# An antibody Fv against a phage integrase domain

The surface we are looking at is mostly helical, with exposed aromatic and aliphatic side chains set among lysines and acidic residues. It belongs to a phage integrase central domain-containing protein from Orbaceae, possibly just one domain of it, and an antibody Fv covers it with both chains.

Here is the target: MSTFKKVATDWFKVKSSKGLIEITLKGIWNSLELHIFPYIGNSSIFKIKAKDFTKVMEPLRANGKLETIKRLCQRINEIMFML

And here is the starting Fv: VH: QVQLQQSDAELVKPGASVKISCKASGYPIQYYQMHWAKQKPEQGLEWIGYIFLAKGDIKYNEKFKGKATLTADKSSSTAYMQLNSLTSEDSAVYFCKRSPYGHWGQGTTLTVSS VL: DIQMTQSPASLSVSVGETVTITCRASENIDIFLAWYQQKQGKSPQLLVYAANLLEDGVPSRFSGSGSGTQYSLKINSLQSEDFGSYYCQHSENYPYTFGGGTRLEIK

Numbering is sequential along each chain. Binder residues always carry VH or VL, and the rest are the target's. Every structure and every change in binding here is computed, with nothing measured at the bench.

## 1. VL S91R

We begin in CDR-L3, where VL Ser91 hydrogen-bonds to Lys5 through its backbone. With S91R, the binder is predicted to bind more readily, so this becomes the best design so far. The backbone bond stays, and no new steady contact explains the gain, though the positive charge may suit nearby Glu33.

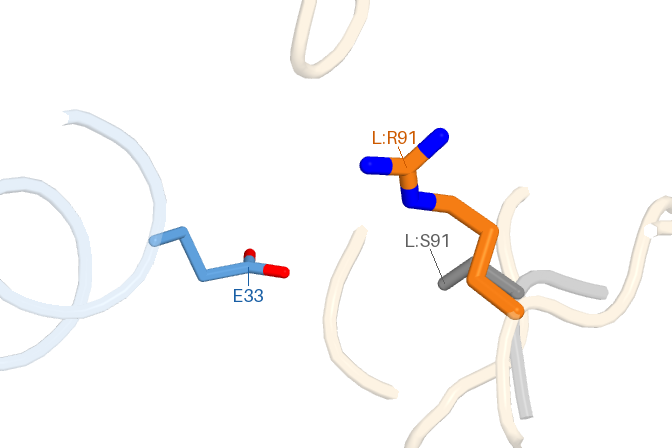
VL S91R beside Glu33, with the old side chain gray, the new one orange and the target blue. In every panel, a dashed line is a polar contact in that particular model; some don't hold up in repeat predictions, and the text doesn't count them.

## 2. VL E92T

Next door, VL Glu92 also offers its backbone to Lys5. Introducing E92T lowers the predicted affinity, and we keep the glutamate. The backbone bond survives, and VL Arg91 even gains a salt bridge to Glu33, so the contacts don't explain the drop. Perhaps negative charge helps near a lysine.

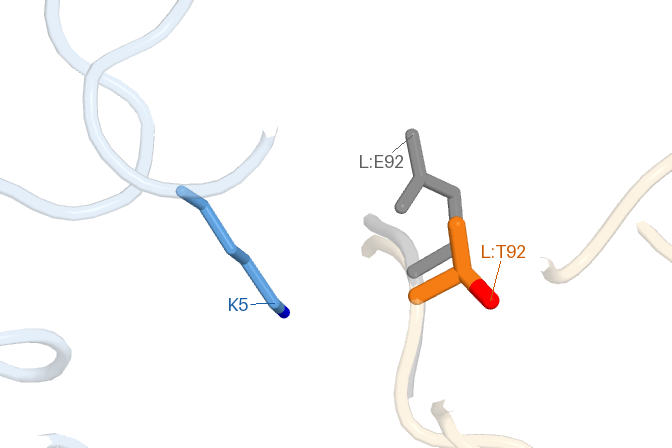
VL E92T with Lys5.

## 3. VH Q33T

In CDR-H1, VH Gln33 rests against Pro38. The Q33T mutant's modelled binding is weaker than that of the best design so far. Threonine hardly reaches Pro38, probably being too short, and a new hydrogen bond from VH Lys55 to that proline's backbone does not compensate.

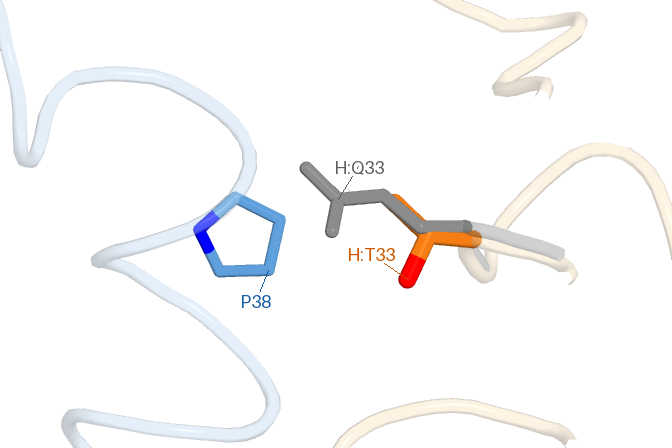
VH Q33T with Pro38.

## 4. VH P100N

VH Pro100, in CDR-H3, lies against Glu33 and Leu34. Carrying P100N, the binder is expected to bind less readily. Asparagine only grazes Glu33, and neighboring VH Tyr101 loses both its packing and its hydrogen bond there. The rigid proline probably holds the loop in position.

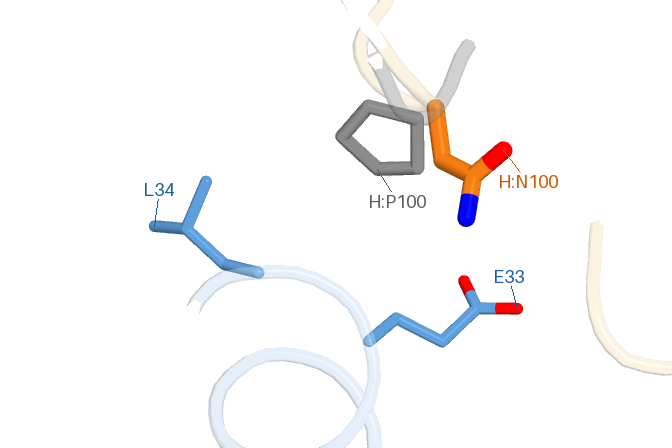
VH P100N with Glu33 and Leu34.

## 5. VL F32I

Over in CDR-L1, VL Phe32 touches Lys5, Thr9 and Trp29. Introducing F32I raises the predicted affinity, and we carry it forward. Isoleucine keeps those partners while its surroundings adjust: VH Tyr101 gains a hydrogen bond to Trp29, VL Asp30 meets Thr9, and VL Ile31 trades Trp29 for Lys13. A smaller hydrophobic side chain may let the loops settle better.

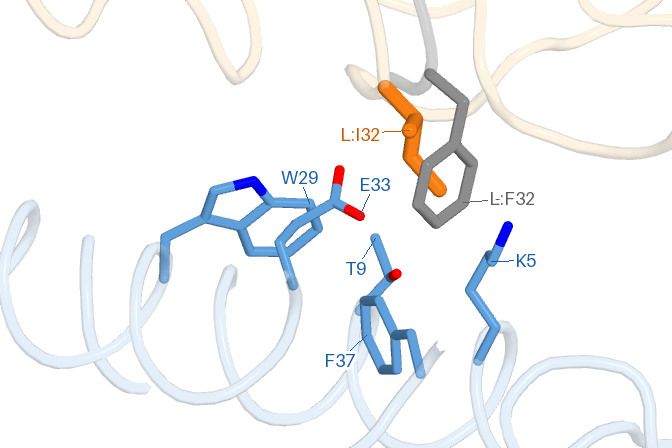
VL F32I among Lys5, Thr9, Trp29, Glu33 and Phe37.

## 6. VH M34L

VH Met34, in CDR-H1, has no lasting contact with the target. The M34L mutant's computed binding is on par with the best design so far, which stays as it is. Leucine makes no steady contact either, so the target presumably notices little of this conservative swap.

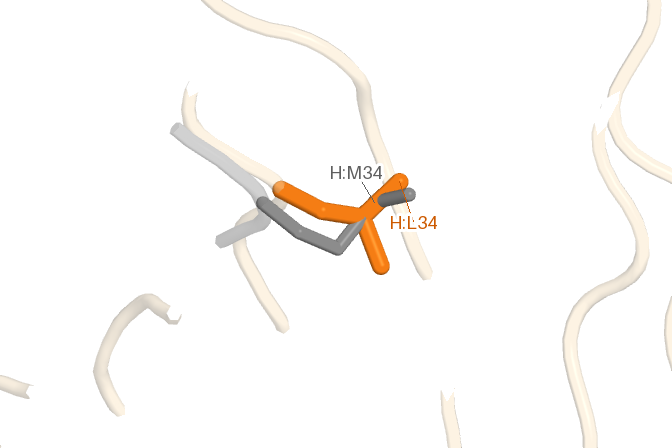
VH M34L, with no target residue close enough to draw.

## 7. VH F52W + VL D30L

VH Phe52, in CDR-H2, sits on Pro38 and Tyr39. VL Asp30, in CDR-L1, touches Thr9 and forms a salt bridge with Lys13, close to the like-charged Asp10. With both mutations, the binder is predicted to bind far less readily.

The tryptophan keeps its partners, while the leucine touches Lys6 and Thr9 but gives up the salt bridge. VH Gln33 leaves Pro38, and hydrogen bonds from VH Lys55 to the Tyr39 backbone and VH Tyr101 to Trp29 disappear. Added bulk or lost charge could be responsible; we cannot separate them.

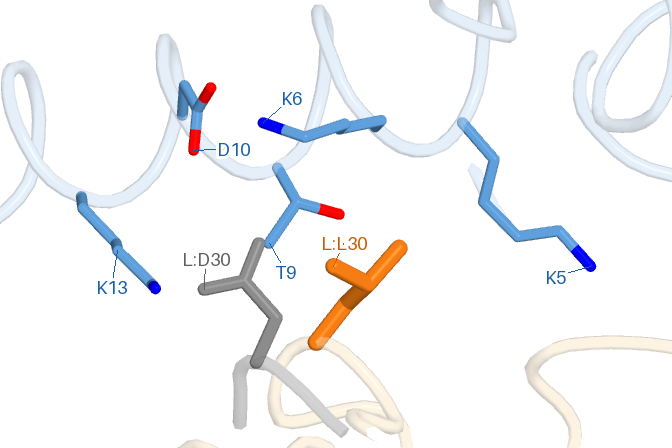
VL D30L near Lys5, Lys6, Thr9, Asp10 and Lys13.

## 8. VH Q33R

We return to VH Gln33 and its contact with Pro38. Introducing Q33R sharply decreases the predicted affinity. Arginine still reaches Pro38, but VL Ile32 loses Thr9 and VL Tyr96 loses a hydrogen bond to Lys5. Taken with the threonine result, this suggests the site wants reach without extra bulk or charge.

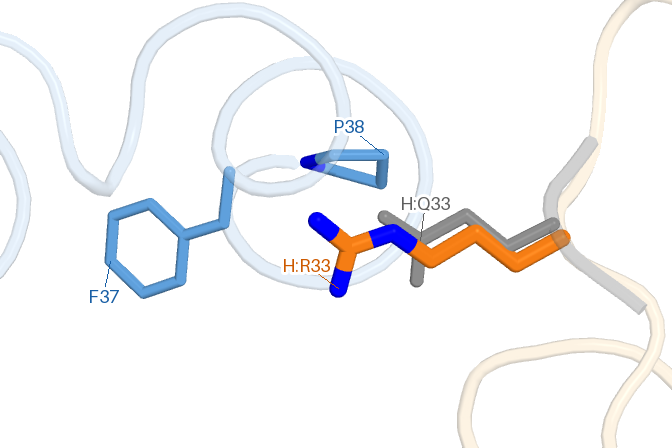
VH Q33R with Phe37 and Pro38.

## 9. VH Y101D

In CDR-H3, VH Tyr101 leans on Glu33 and hydrogen-bonds to both it and Trp29. For the Y101D mutant, modelled binding is weaker than for the best design so far. Aspartate loses all of this and merely brushes Leu34. It is probably too short, and its charge is a poor match for Glu33.

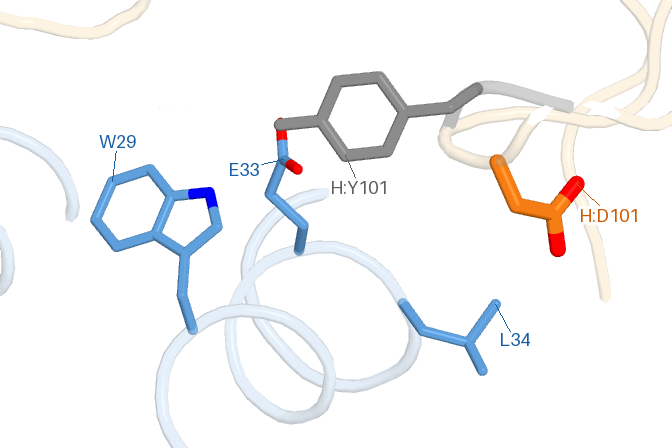
VH Y101D with Trp29, Glu33 and Leu34.

## 10. VL D56G

VL Asp56, in CDR-L2, forms a salt bridge with Lys26. With D56G, the binder is expected to bind about as before, and the aspartate stays. Glycine scarcely contacts Lys26, so the bridge seems to contribute little, as is common for charge pairs exposed to water.

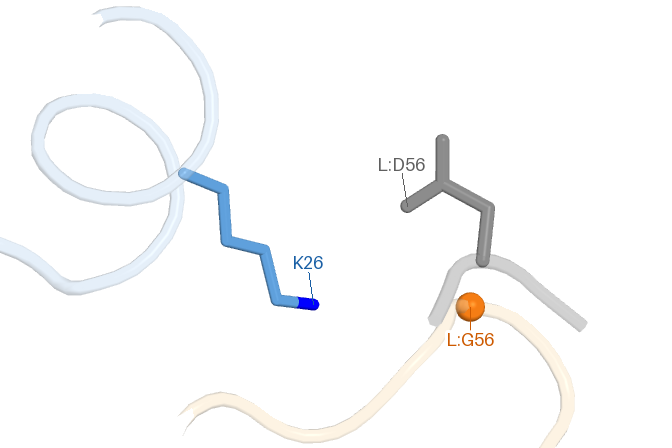
VL D56G with Lys26.

## 11. VH M34L + VL Y49F

VH Met34, off the interface, is now changed together with framework residue VL Tyr49, which lies against Lys26, Trp29 and Asn30 and hydrogen-bonds to Asn30. Introducing the pair increases the predicted affinity, and both enter the best design so far.

VH Leu34 again makes no steady contact. The phenylalanine keeps the packing without the hydrogen bond, while VH Tyr101 now presses on Trp29 and VL Leu53 on Glu22. Since M34L alone changed little, Y49F is the likelier cause, perhaps because shedding the hydroxyl allows a closer fit.

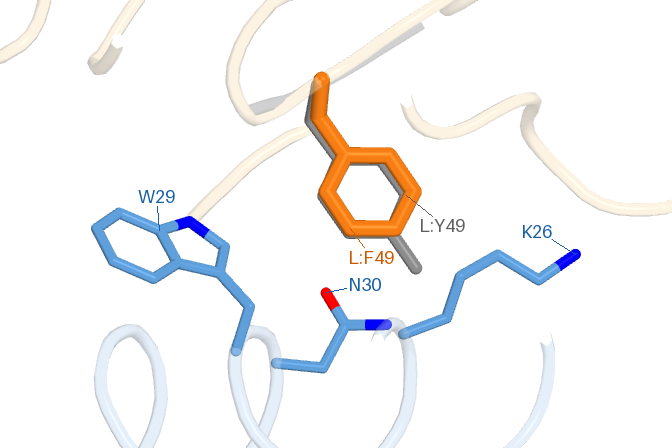
VL Y49F against Lys26, Trp29 and Asn30.

## 12. VL L54S

In CDR-L2, VL Leu54 uses its backbone to hydrogen-bond to Glu22 and Lys26. The L54S mutant's computed binding matches the best design so far, and we keep leucine. Serine makes the same backbone bonds, which probably explains why the side chain matters so little.

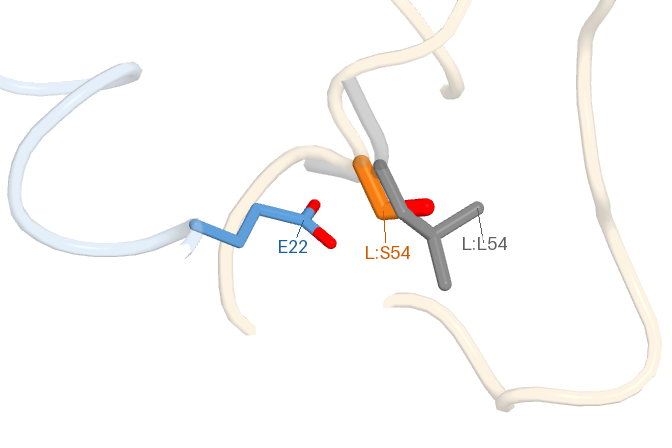
VL L54S with Glu22.

## 13. VL F49G

Now consider VL Phe49, whose ring covers Lys26, Trp29 and Asn30. Given F49G, the binder is predicted to bind less readily. Glycine makes no steady contact, VH Tyr101 stops packing on Trp29, and VL Leu53 shifts from Glu22 to Trp29. VL Tyr94 gains contact with Asn42, but that apparently cannot replace the ring.

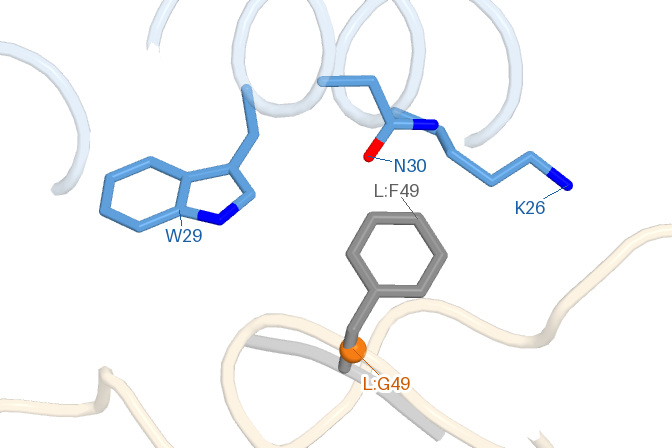
VL F49G with Lys26, Trp29 and Asn30.

## 14. VH R98W + VL Y94M

VH Arg98 in CDR-H3 just grazes Leu34, as VL Tyr94 in CDR-L3 does Asn42. Introducing both mutations greatly decreases the predicted affinity. The tryptophan finds no steady partner, the methionine still only grazes Asn42, and VH Tyr101 loses its packing on Trp29. Either mutation might disturb loop shape, though the contacts explain little of so large a drop.

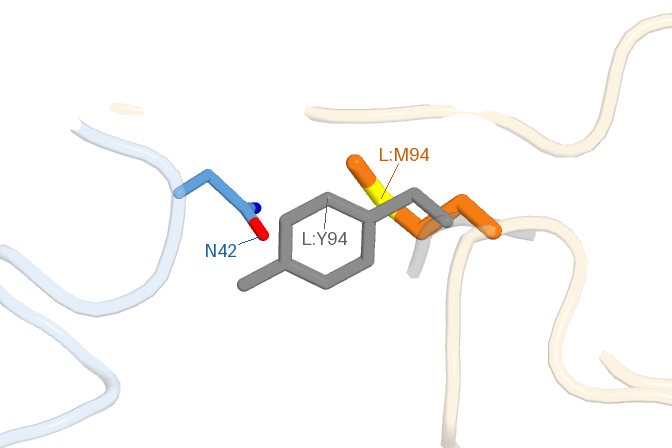
VL Y94M with Asn42.

## 15. VL R91Q + VL Y94P

Within CDR-L3, VL Arg91 has its backbone bond to Lys5 and a salt bridge to Glu33, while VL Tyr94 skims Asn42. This double mutant's modelled binding is far weaker than that of the best design so far.

Glutamine keeps only the backbone bond, and proline remains marginal. VL Asp30 gains a salt bridge to Lys6, but packing is lost between VH Tyr101 and Trp29, VL Ile32 and Thr9, and VL Leu53 and Glu22. The missing charge, a loop bent by proline, or both could be responsible.

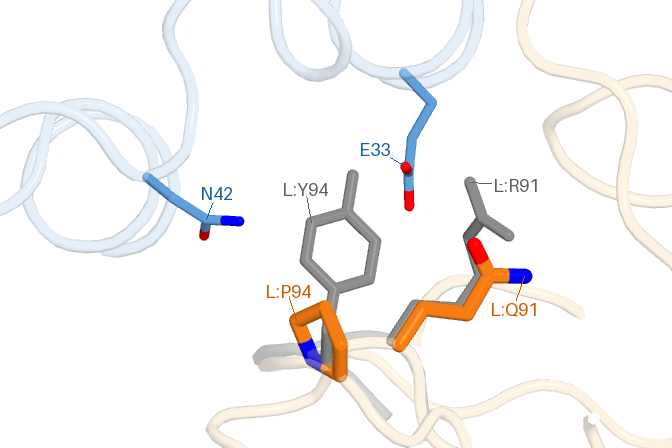
VL R91Q + VL Y94P with Glu33 and Asn42.

## 16. VL Y94W

Here VL Tyr94, with its faint touch on Asn42, changes alone. With Y94W, the binder is expected to bind much as before, so tyrosine stays. Tryptophan is equally peripheral; VL Asn93 gains a hydrogen bond to Asn42, while VL Ile32 loses Thr9. These shifts may cancel.

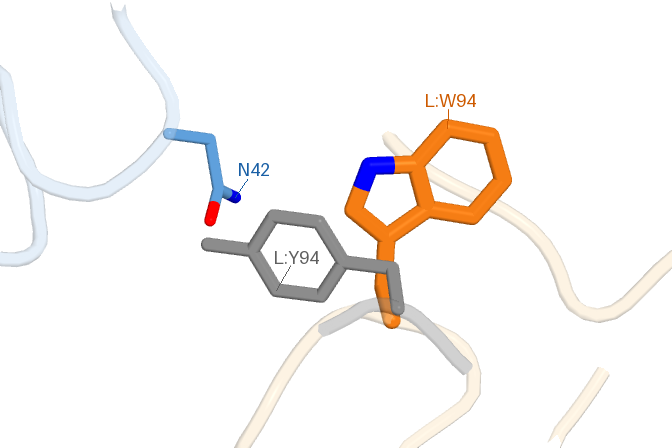
VL Y94W with Asn42.

## 17. VH Y31W

In CDR-H1, VH Tyr31 rests on Pro59. Introducing Y31W leaves the predicted affinity essentially unchanged, and we keep tyrosine. The larger ring also reaches Glu58, and VL Tyr94 settles against Asn42, but extra contact at the rim seems to add little.

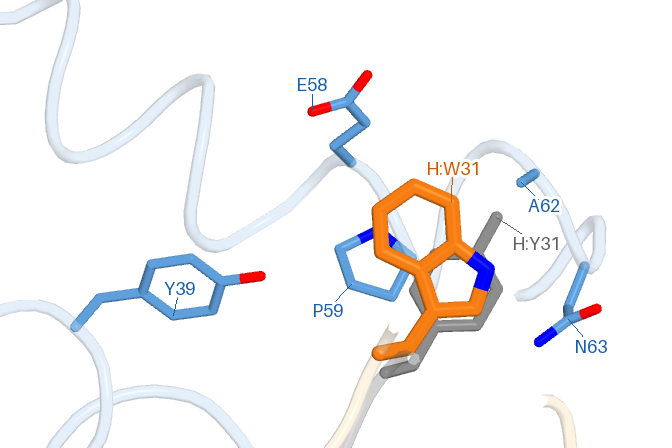
VH Y31W near Tyr39, Glu58, Pro59, Ala62 and Asn63.

## What this target wants

The best design overall is mutant 11, carrying VH M34L + VL F32I + VL Y49F + VL S91R. It is predicted to bind far better than the starting Fv, with a confidently modelled interface.

Its sequence is: VH: QVQLQQSDAELVKPGASVKISCKASGYPIQYYQLHWAKQKPEQGLEWIGYIFLAKGDIKYNEKFKGKATLTADKSSSTAYMQLNSLTSEDSAVYFCKRSPYGHWGQGTTLTVSS VL: DIQMTQSPASLSVSVGETVTITCRASENIDIILAWYQQKQGKSPQLLVFAANLLEDGVPSRFSGSGSGTQYSLKINSLQSEDFGSYYCQHRENYPYTFGGGTRLEIK

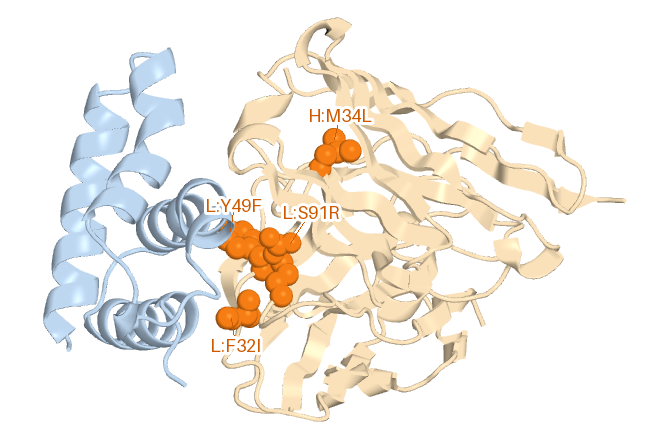
The final complex, with the target pale blue, the binder pale orange and side chains that differ from the start as orange spheres.

The predictions favor close hydrophobic packing around Trp29: an aromatic ring at VL 49, apparently best without a hydroxyl, and isoleucine over phenylalanine at VL 32. Around Glu33, they favor arginine at VL 91, tyrosine at VH 101 and proline at VH 100. They also prefer glutamine at VH 33 against Pro38, and glutamate over threonine at VL 92 beside Lys5.

The substitutions tried singly at VH 31, VH 34, VL 54, VL 56 and VL 94 make little predicted difference. VH Phe52, VH Arg98 and VL Asp30 change only in pairs that fare much worse, so keeping them is prudent, though their individual roles are unresolved.

The models argue against stripping the ring from VL 49, putting an acid at VH 101, replacing VH Pro100 with asparagine, and shortening or enlarging VH Gln33. Above all, they favor a snug fit around Trp29 and Glu33 over extra contacts at the edges.